Recognition of a Neoehrlichia frataxin-like domain by an antibody Fv

The site on this frataxin-like domain protein from Neoehrlichia spans helices, strands and loops, and it mixes aromatic and aliphatic side chains with charges of both signs. A binder has to cover the nonpolar patches while replacing the hydrogen bonds that nearby polar groups would otherwise make with water. None of the antibodies described here has been made or assayed; their structures, and all effects on binding, are computed predictions.

Target sequence: MVKSLSISQFQNLACESLNSLLFLIENADYNNVLECDSYEGLIKIASEKNEYVISKHDFSMQIWVSSPLSGSVRFSYDSDLKIWCNEAGCNLVEFIKKEMHLLFNIVI

Starting Fv: VH: EVQLVQSGAEVKKPGSSVKVSCKASGYDITDSLMHWVRQAPGQSLEWIGYIQPDNGKTDYNQKFKNRATLTVDNPTNTAYMELSSLRSEDTAFYYCVNAQNGNSYWGQGTLVTVSS VL: DIQLTQSPSTLSASVGDRVTITCRASESTILRALIDYTWFQQKPGKAPKLLMYAADELQSGVPSRFSGSGSGTEFTLTISSLQPDDFATYYCQQLLGNRSSFGQGTKVEVK

Numbering runs sequentially along each chain and follows no antibody scheme. Antibody residues are marked VH or VL, and unmarked residues belong to the target.

At the outset, VH Asp31, VH Leu33 and VH Gln52 gather around Ile7. Phe59 is surrounded by VH Ala99, VL Tyr53 and VL Leu95, and its backbone hydrogen-bonds to that of CDR-H3. VL Asp36 and VL Ala54 lie against Trp64. Each mutant is built on, and compared with, the baseline, meaning the highest-ranked design so far.

Mutant 1. VH Q100Y ranks higher than the starting Fv. The glutamine in CDR-H3 only grazes Phe59, whereas the tyrosine packs against Ser6, Ile7 and Met61 and hydrogen-bonds to the backbone from Leu5 to Ile7. A rigid ring with a polar tip plausibly suits a place where nonpolar side chains adjoin available peptide groups. Elsewhere, VL Asp56 gains a salt bridge to Arg74, while VL Asp36 loses contact with His57. This mutant becomes the baseline.

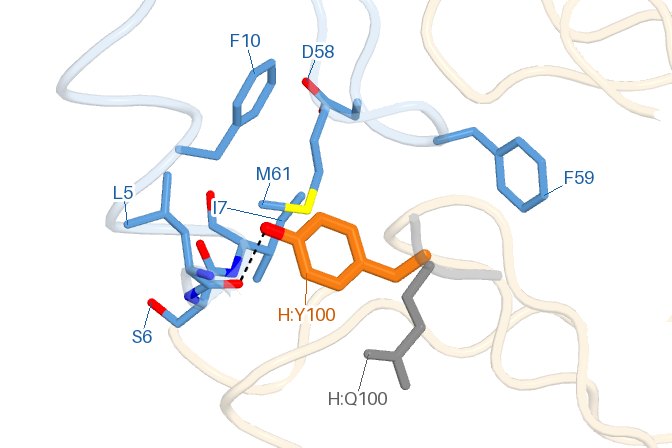
VH Q100Y beside Leu5, Ser6, Ile7 and Met61, with the old side chain in gray, the new one in orange and target residues in blue. Only one of the repeated predictions is pictured each time, with dashes for its possible hydrogen bonds; the description keeps to bonds found in a majority of the models.

Mutant 2. VL D56W leaves the ranking essentially unchanged. The salt bridge from this CDR-L2 position to Arg74 gives way to packing of the indole against the same residue. Arginine can partner either a carboxylate or an aromatic face, so one interaction may compensate for the other. The baseline keeps its aspartate.

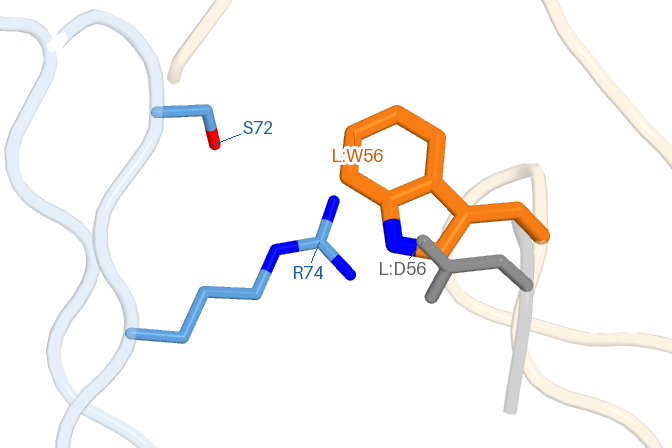
VL D56W with target residues Ser72 and Arg74.

Mutant 3. VH D31G + VL D36Y ranks far lower. In the baseline, VH Asp31 rests on Ser6 and makes a backbone hydrogen bond with Ile7, and VL Asp36 lies against Trp64. The mutant cannot be placed on the target with confidence, so its contacts are unknown. Glycine may loosen CDR-H1 and tyrosine may crowd CDR-L1, but the two effects cannot be separated.

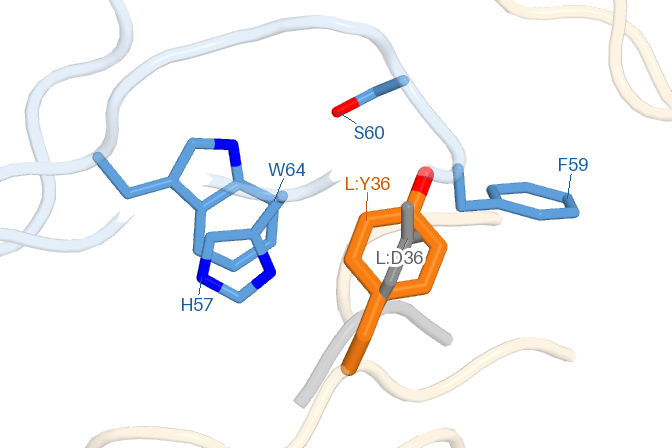
VL D36Y near His57, Phe59 and Trp64.

Mutant 4. The combination VH S32R + VL T38M + VL D56E + VL L95Y ranks lower. The methionine packs on Phe59, which the threonine hardly reached, and the tyrosine takes over the leucine's contact with that ring. VH Arg32 stays as marginal to Ile7 as the serine was. VL Glu56 fails to keep the Arg74 salt bridge, showing that conserving a charge need not conserve an ion pair. Whichever mutation is responsible, the added packing on Phe59 does not rescue the set.

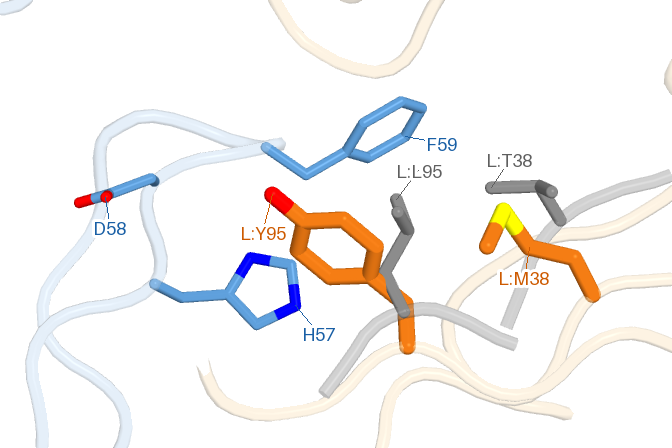
VL L95Y and VL T38M with His57, Asp58 and Phe59.

Mutant 5. With VH S32E, the design falls below the baseline. Both serine and glutamate only brush Ile7, so the new charge finds no partner on the target. VH Tyr100 also loses its packing on Ile7 and its backbone bonds to Ser6 and Ile7. A longer, charged residue here may disturb the neighboring loops, although the direct contacts offer little explanation.

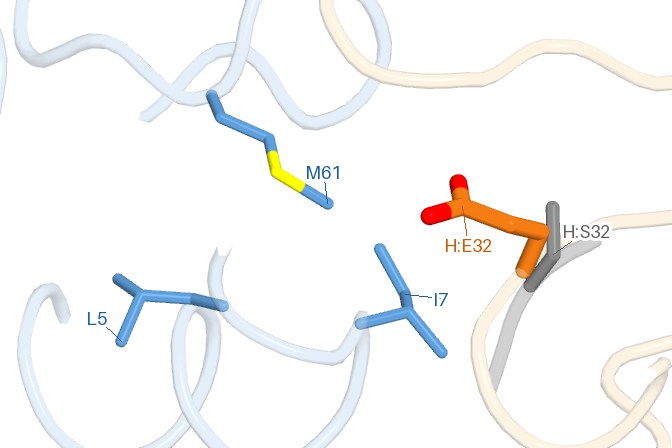
VH S32E near Leu5, Ile7 and Met61.

Mutant 6. VH Y100L ranks far lower. The leucine makes no persistent contact with the target, giving up both the backbone hydrogen bonds and the packing on Ser6, Ile7 and Met61. Nonpolar character alone appears insufficient: leucine has neither the reach of tyrosine nor a side-chain hydrogen-bond donor.

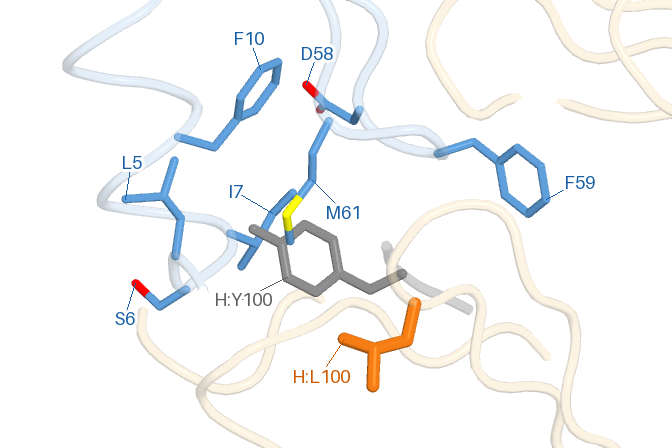
VH Y100L with Leu5, Ser6, Ile7 and Met61.

Mutant 7. A lower rank follows from VH D31L. The leucine retains the aspartate's packing on Ser6 and its backbone bond with Ile7, so local contacts do not account for the drop. VH Tyr100 loses its hold on Ser6 and its bond to Ile7. One possibility is that a polar side chain better suits this position beside a serine.

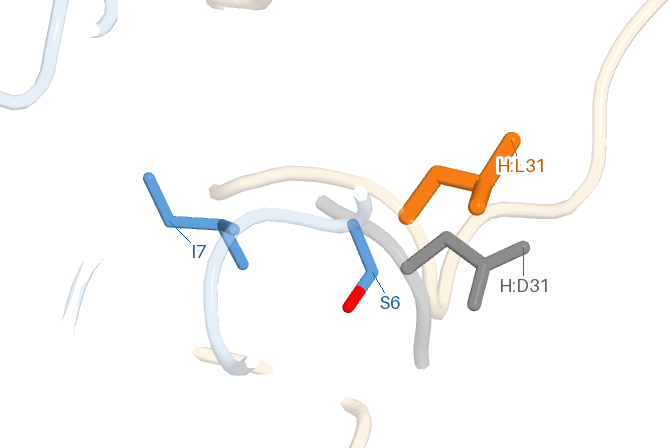
VH D31L beside Ser6 and Ile7.

Mutant 8. VH D54S + VH N103M comes out much lower than the baseline. In CDR-H2, serine preserves the aspartate's hydrogen bond to Ser8; in CDR-H3, methionine packs on Phe59, which the asparagine scarcely met. These harmless-looking changes come with losses elsewhere, as VH Gln52 releases Ser8 and VH Tyr100 releases Ser6. The contacts do not clearly explain so large a fall.

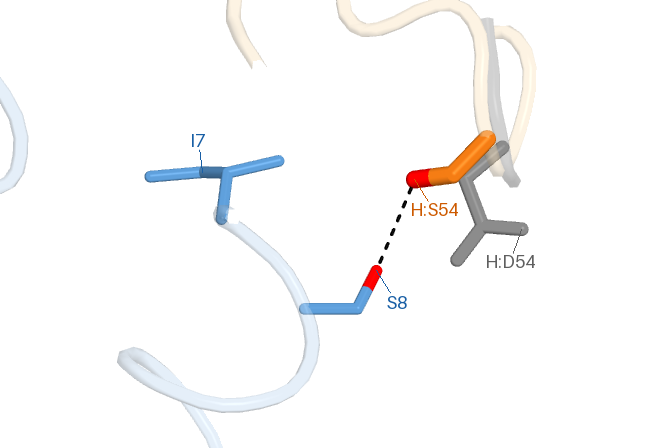
VH D54S beside Ile7 and Ser8.

Mutant 9. VL L31D + VL D36T ranks higher. Both mutations lie in CDR-L1. VL Leu31 had no stable contact, but the aspartate packs on Leu42 and forms a salt bridge with Lys44. VL Thr36 exchanges packing on Trp64 for a hydrogen bond to His57, and the VL Ala33 backbone bonds to Ser55. In effect, the loop's carboxylate moves from beside an aromatic ring to beside a lysine, a plausible source of the gain, though neither mutation is examined alone. VH Tyr100 loses its bonds to Ser6 and Ile7 here too, so that loss is not by itself decisive. Both mutations enter the baseline.

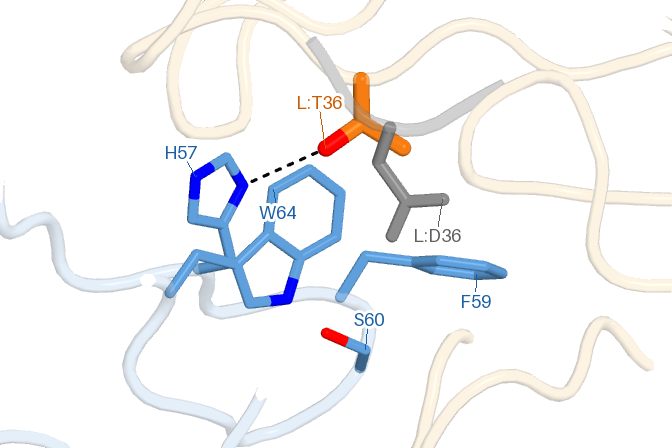
VL D36T with His57, Phe59 and Trp64.

Mutant 10. VH Y100Q + VL I35A + VL T36D + VL G97Y ranks far below the new baseline. The restored glutamine loses the tyrosine's bond to the Leu5 backbone and its packing on Met61. VL Ala35 remains peripheral, VL Asp36 contacts His57 and Trp64, and VL Tyr97 reaches Leu42 where glycine made no lasting contact. Given mutants 1 and 6, removal of VH Tyr100 is the likeliest cause.

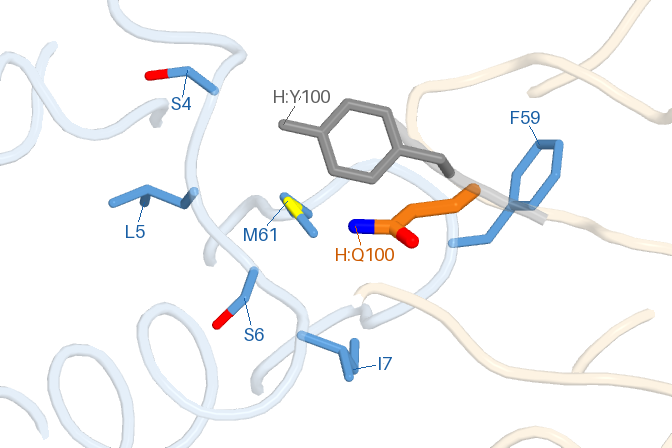
VH Y100Q with Leu5, Ser6, Ile7 and Met61.

Mutant 11. The rank drops sharply with VH G102P + VH N103D + VL I35V + VL Y53F. Proline has no amide hydrogen and restricts the backbone, and the bond from VH Gly102 to Phe59 disappears, along with that from VH Asn101. VH Asp103 and VL Val35 lose contacts that were already slight. In the framework, VL Phe53 still packs on Phe59 but no longer on Ser60. Distortion of CDR-H3 is a reasonable, though unisolated, explanation.

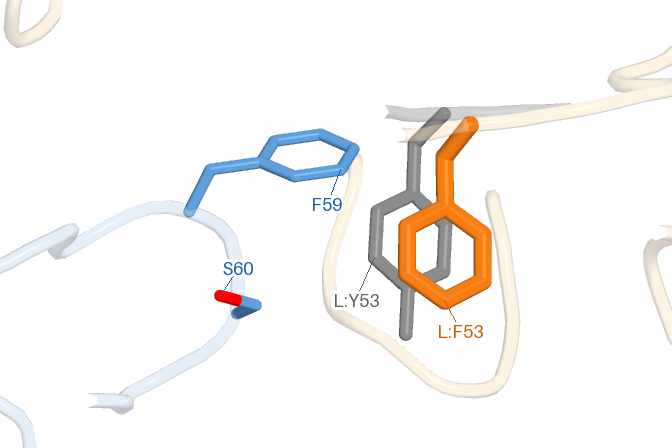
VL Y53F beside Phe59 and Ser60.

Mutant 12. VH Y100W + VL L34T ranks lower. Tryptophan, also an aromatic hydrogen-bond donor, reproduces the bond to Leu5 and the packing on Met61. Threonine, like the leucine before it, packs on Leu42. With the same partners retained, the cause is unclear; it may lie in the fit of the larger ring or in threonine's smaller nonpolar surface.

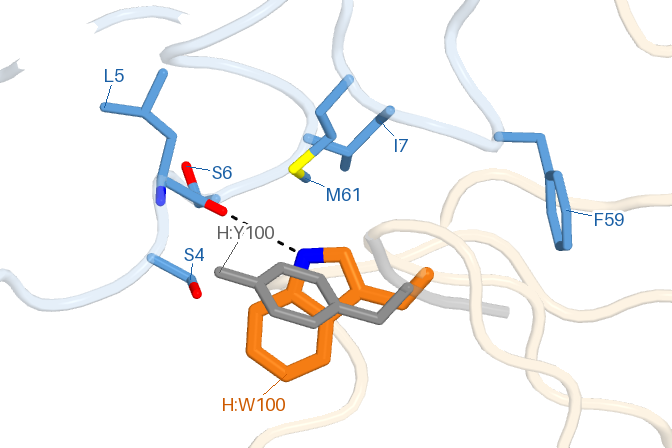
VH Y100W with Leu5, Ser6, Ile7 and Met61.

Mutant 13. VL L34F + VL D56N also ranks beneath the baseline. Phenylalanine keeps the contact with Leu42, but the neutral asparagine loses the salt bridge and is left only skimming Arg74. Unlike the tryptophan of mutant 2, it offers no packing in exchange. That may explain the decline, although the phenylalanine could contribute.

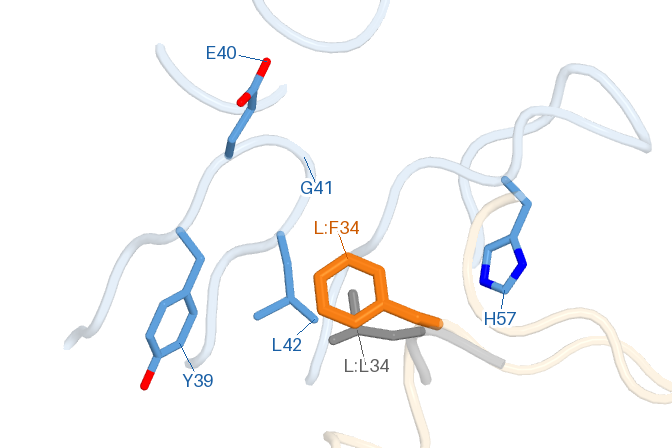
VL L34F near Glu40, Gly41, Leu42 and His57.

Mutant 14. VH Y100Q + VL T36Y ranks much lower. Glutamine again gives up Leu5 and Met61. VL Tyr36 replaces the hydrogen bond to His57 with packing on Phe59 and Trp64, while VL Leu95 loses Phe59 and VL Asp31 comes close to the like charge of Glu51. The bulky ring may displace its neighbors, but its effect is confounded with the loss of VH Tyr100.

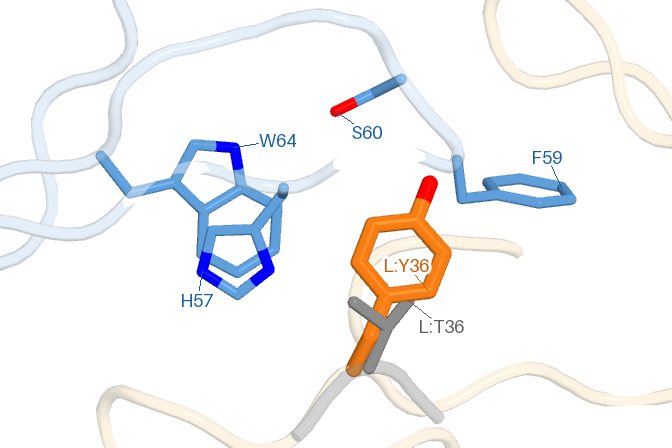
VL T36Y among His57, Phe59 and Trp64.

Mutant 15. VH Y100V + VH N101L places far lower as well. The short valine only grazes Phe59 and keeps neither Leu5 nor Met61. VH Leu101 retains the asparagine's backbone bond to Phe59 and packing on Met61 and adds Ser60, but the bond from VH Gly102 to Phe59 is lost. Neighboring aliphatic contacts seem unable to stand in for the tyrosine.

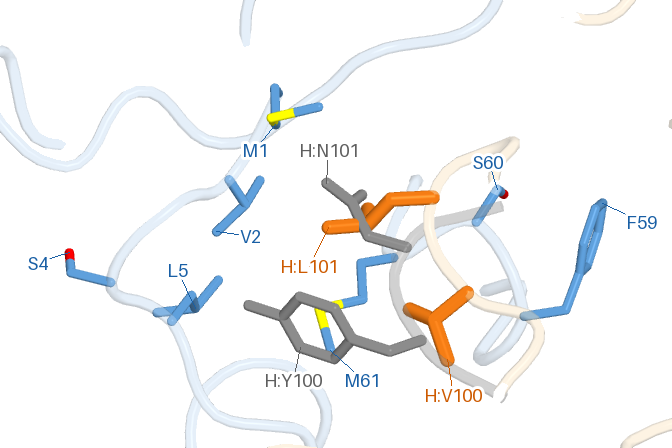
VH N101L and VH Y100V with Leu5, Phe59, Ser60 and Met61.

Mutant 16. VH A99H + VH N101G + VL A55I + VL G97L ranks higher. Histidine continues the alanine's packing on Phe59. Glycine gives up Met61 but keeps the backbone bond to Phe59, which needs no side chain. Two positions without stable contacts now engage the target, VL Ile55 against Trp64 and VL Leu97 against Glu40. VH Lys57 gains a salt bridge to Glu40 and VH Tyr100 recovers Ser6, while the bonds from VH Gln52 to Ser8 and from VL Thr36 to His57 are lost. Broader coverage probably helps, though no single mutation can be credited. All four are carried forward.

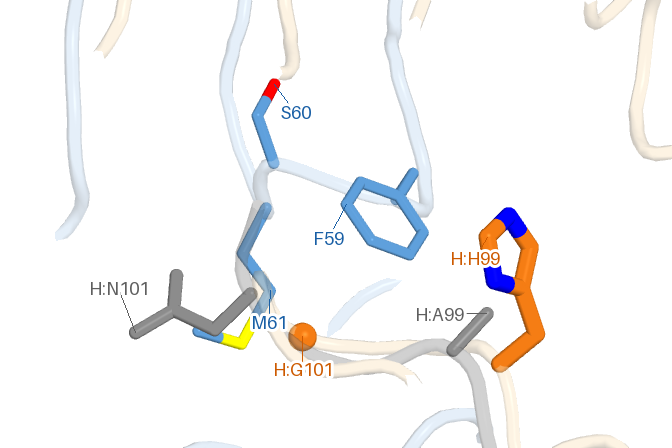
VH N101G and VH A99H beside Phe59, Ser60 and Met61.

Mutant 17. VH D31A ranks far lower than this baseline. The alanine loses the packing on Ser6 and the backbone bond with Ile7, and the Fv shifts on the target. VH Thr30 takes over the bond to Ile7, but VH Tyr100 loses its bonds to Leu5 and Ser6, and VH Lys57 parts from Glu40. Together with the milder decline for leucine, this suggests that the side chain at VH position 31 helps to set the register of the interface.

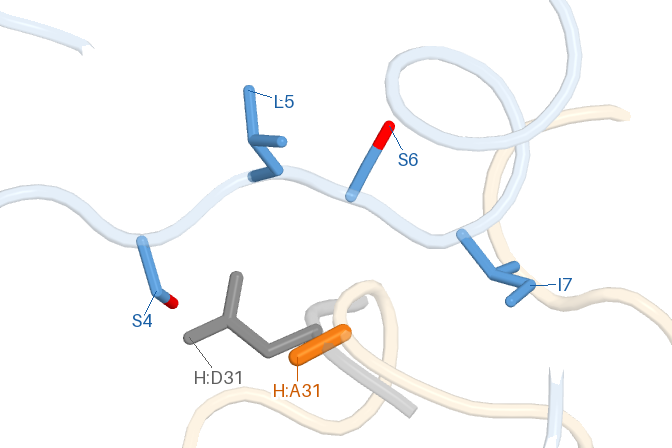
VH D31A with Ser4, Leu5, Ser6 and Ile7, the previous binder overlaid on the new pose.

The best design overall is mutant 16, which carries VH A99H + VH Q100Y + VH N101G + VL L31D + VL D36T + VL A55I + VL G97L. It ranks far higher than the starting Fv, and its interface is predicted with confidence.

Final Fv: VH: EVQLVQSGAEVKKPGSSVKVSCKASGYDITDSLMHWVRQAPGQSLEWIGYIQPDNGKTDYNQKFKNRATLTVDNPTNTAYMELSSLRSEDTAFYYCVNHYGGNSYWGQGTLVTVSS VL: DIQLTQSPSTLSASVGDRVTITCRASESTIDRALITYTWFQQKPGKAPKLLMYAIDELQSGVPSRFSGSGSGTEFTLTISSLQPDDFATYYCQQLLLNRSSFGQGTKVEVK

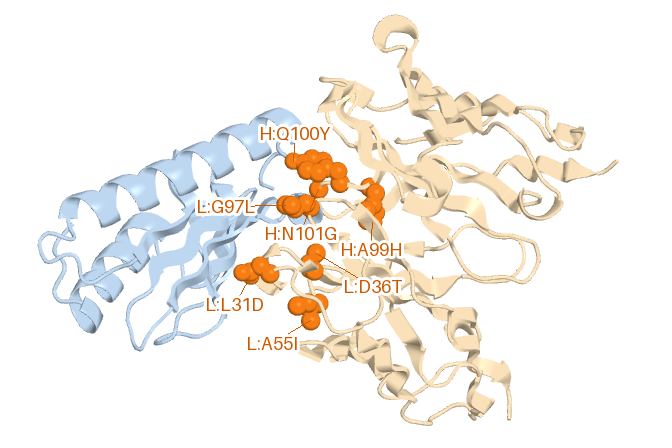
The final complex, with the target in pale blue, the binder in pale orange and side chains that differ from the start as orange spheres.

The predictions favor a binder that holds the Leu5 to Ile7 segment and Phe59 together. The clearest preferences, each supported by single mutations, are tyrosine at VH 100, bonding to the target backbone while packing on Met61, and aspartate at VH 31 against Ser6. Around Phe59, they favor packing from VH His99, VL Tyr53 and VL Leu95, with backbone hydrogen bonds from the glycines at VH 101 and 102.

Support for the rest comes mostly from combined mutations: aliphatic side chains at VL 34, 55 and 97 against Leu42, Trp64 and Glu40, a small polar residue at VL 36, and complementary charges facing Lys44, Arg74 and Glu40, from VL Asp31, VL Asp56 and VH Lys57 respectively. The predictions disfavor aliphatic residues or glutamine at VH 100, a shortened side chain at VH 31 and a long charged one at VH 32. Proline at VH 102 and tyrosine at VL 36 are also suspect, although neither appears alone.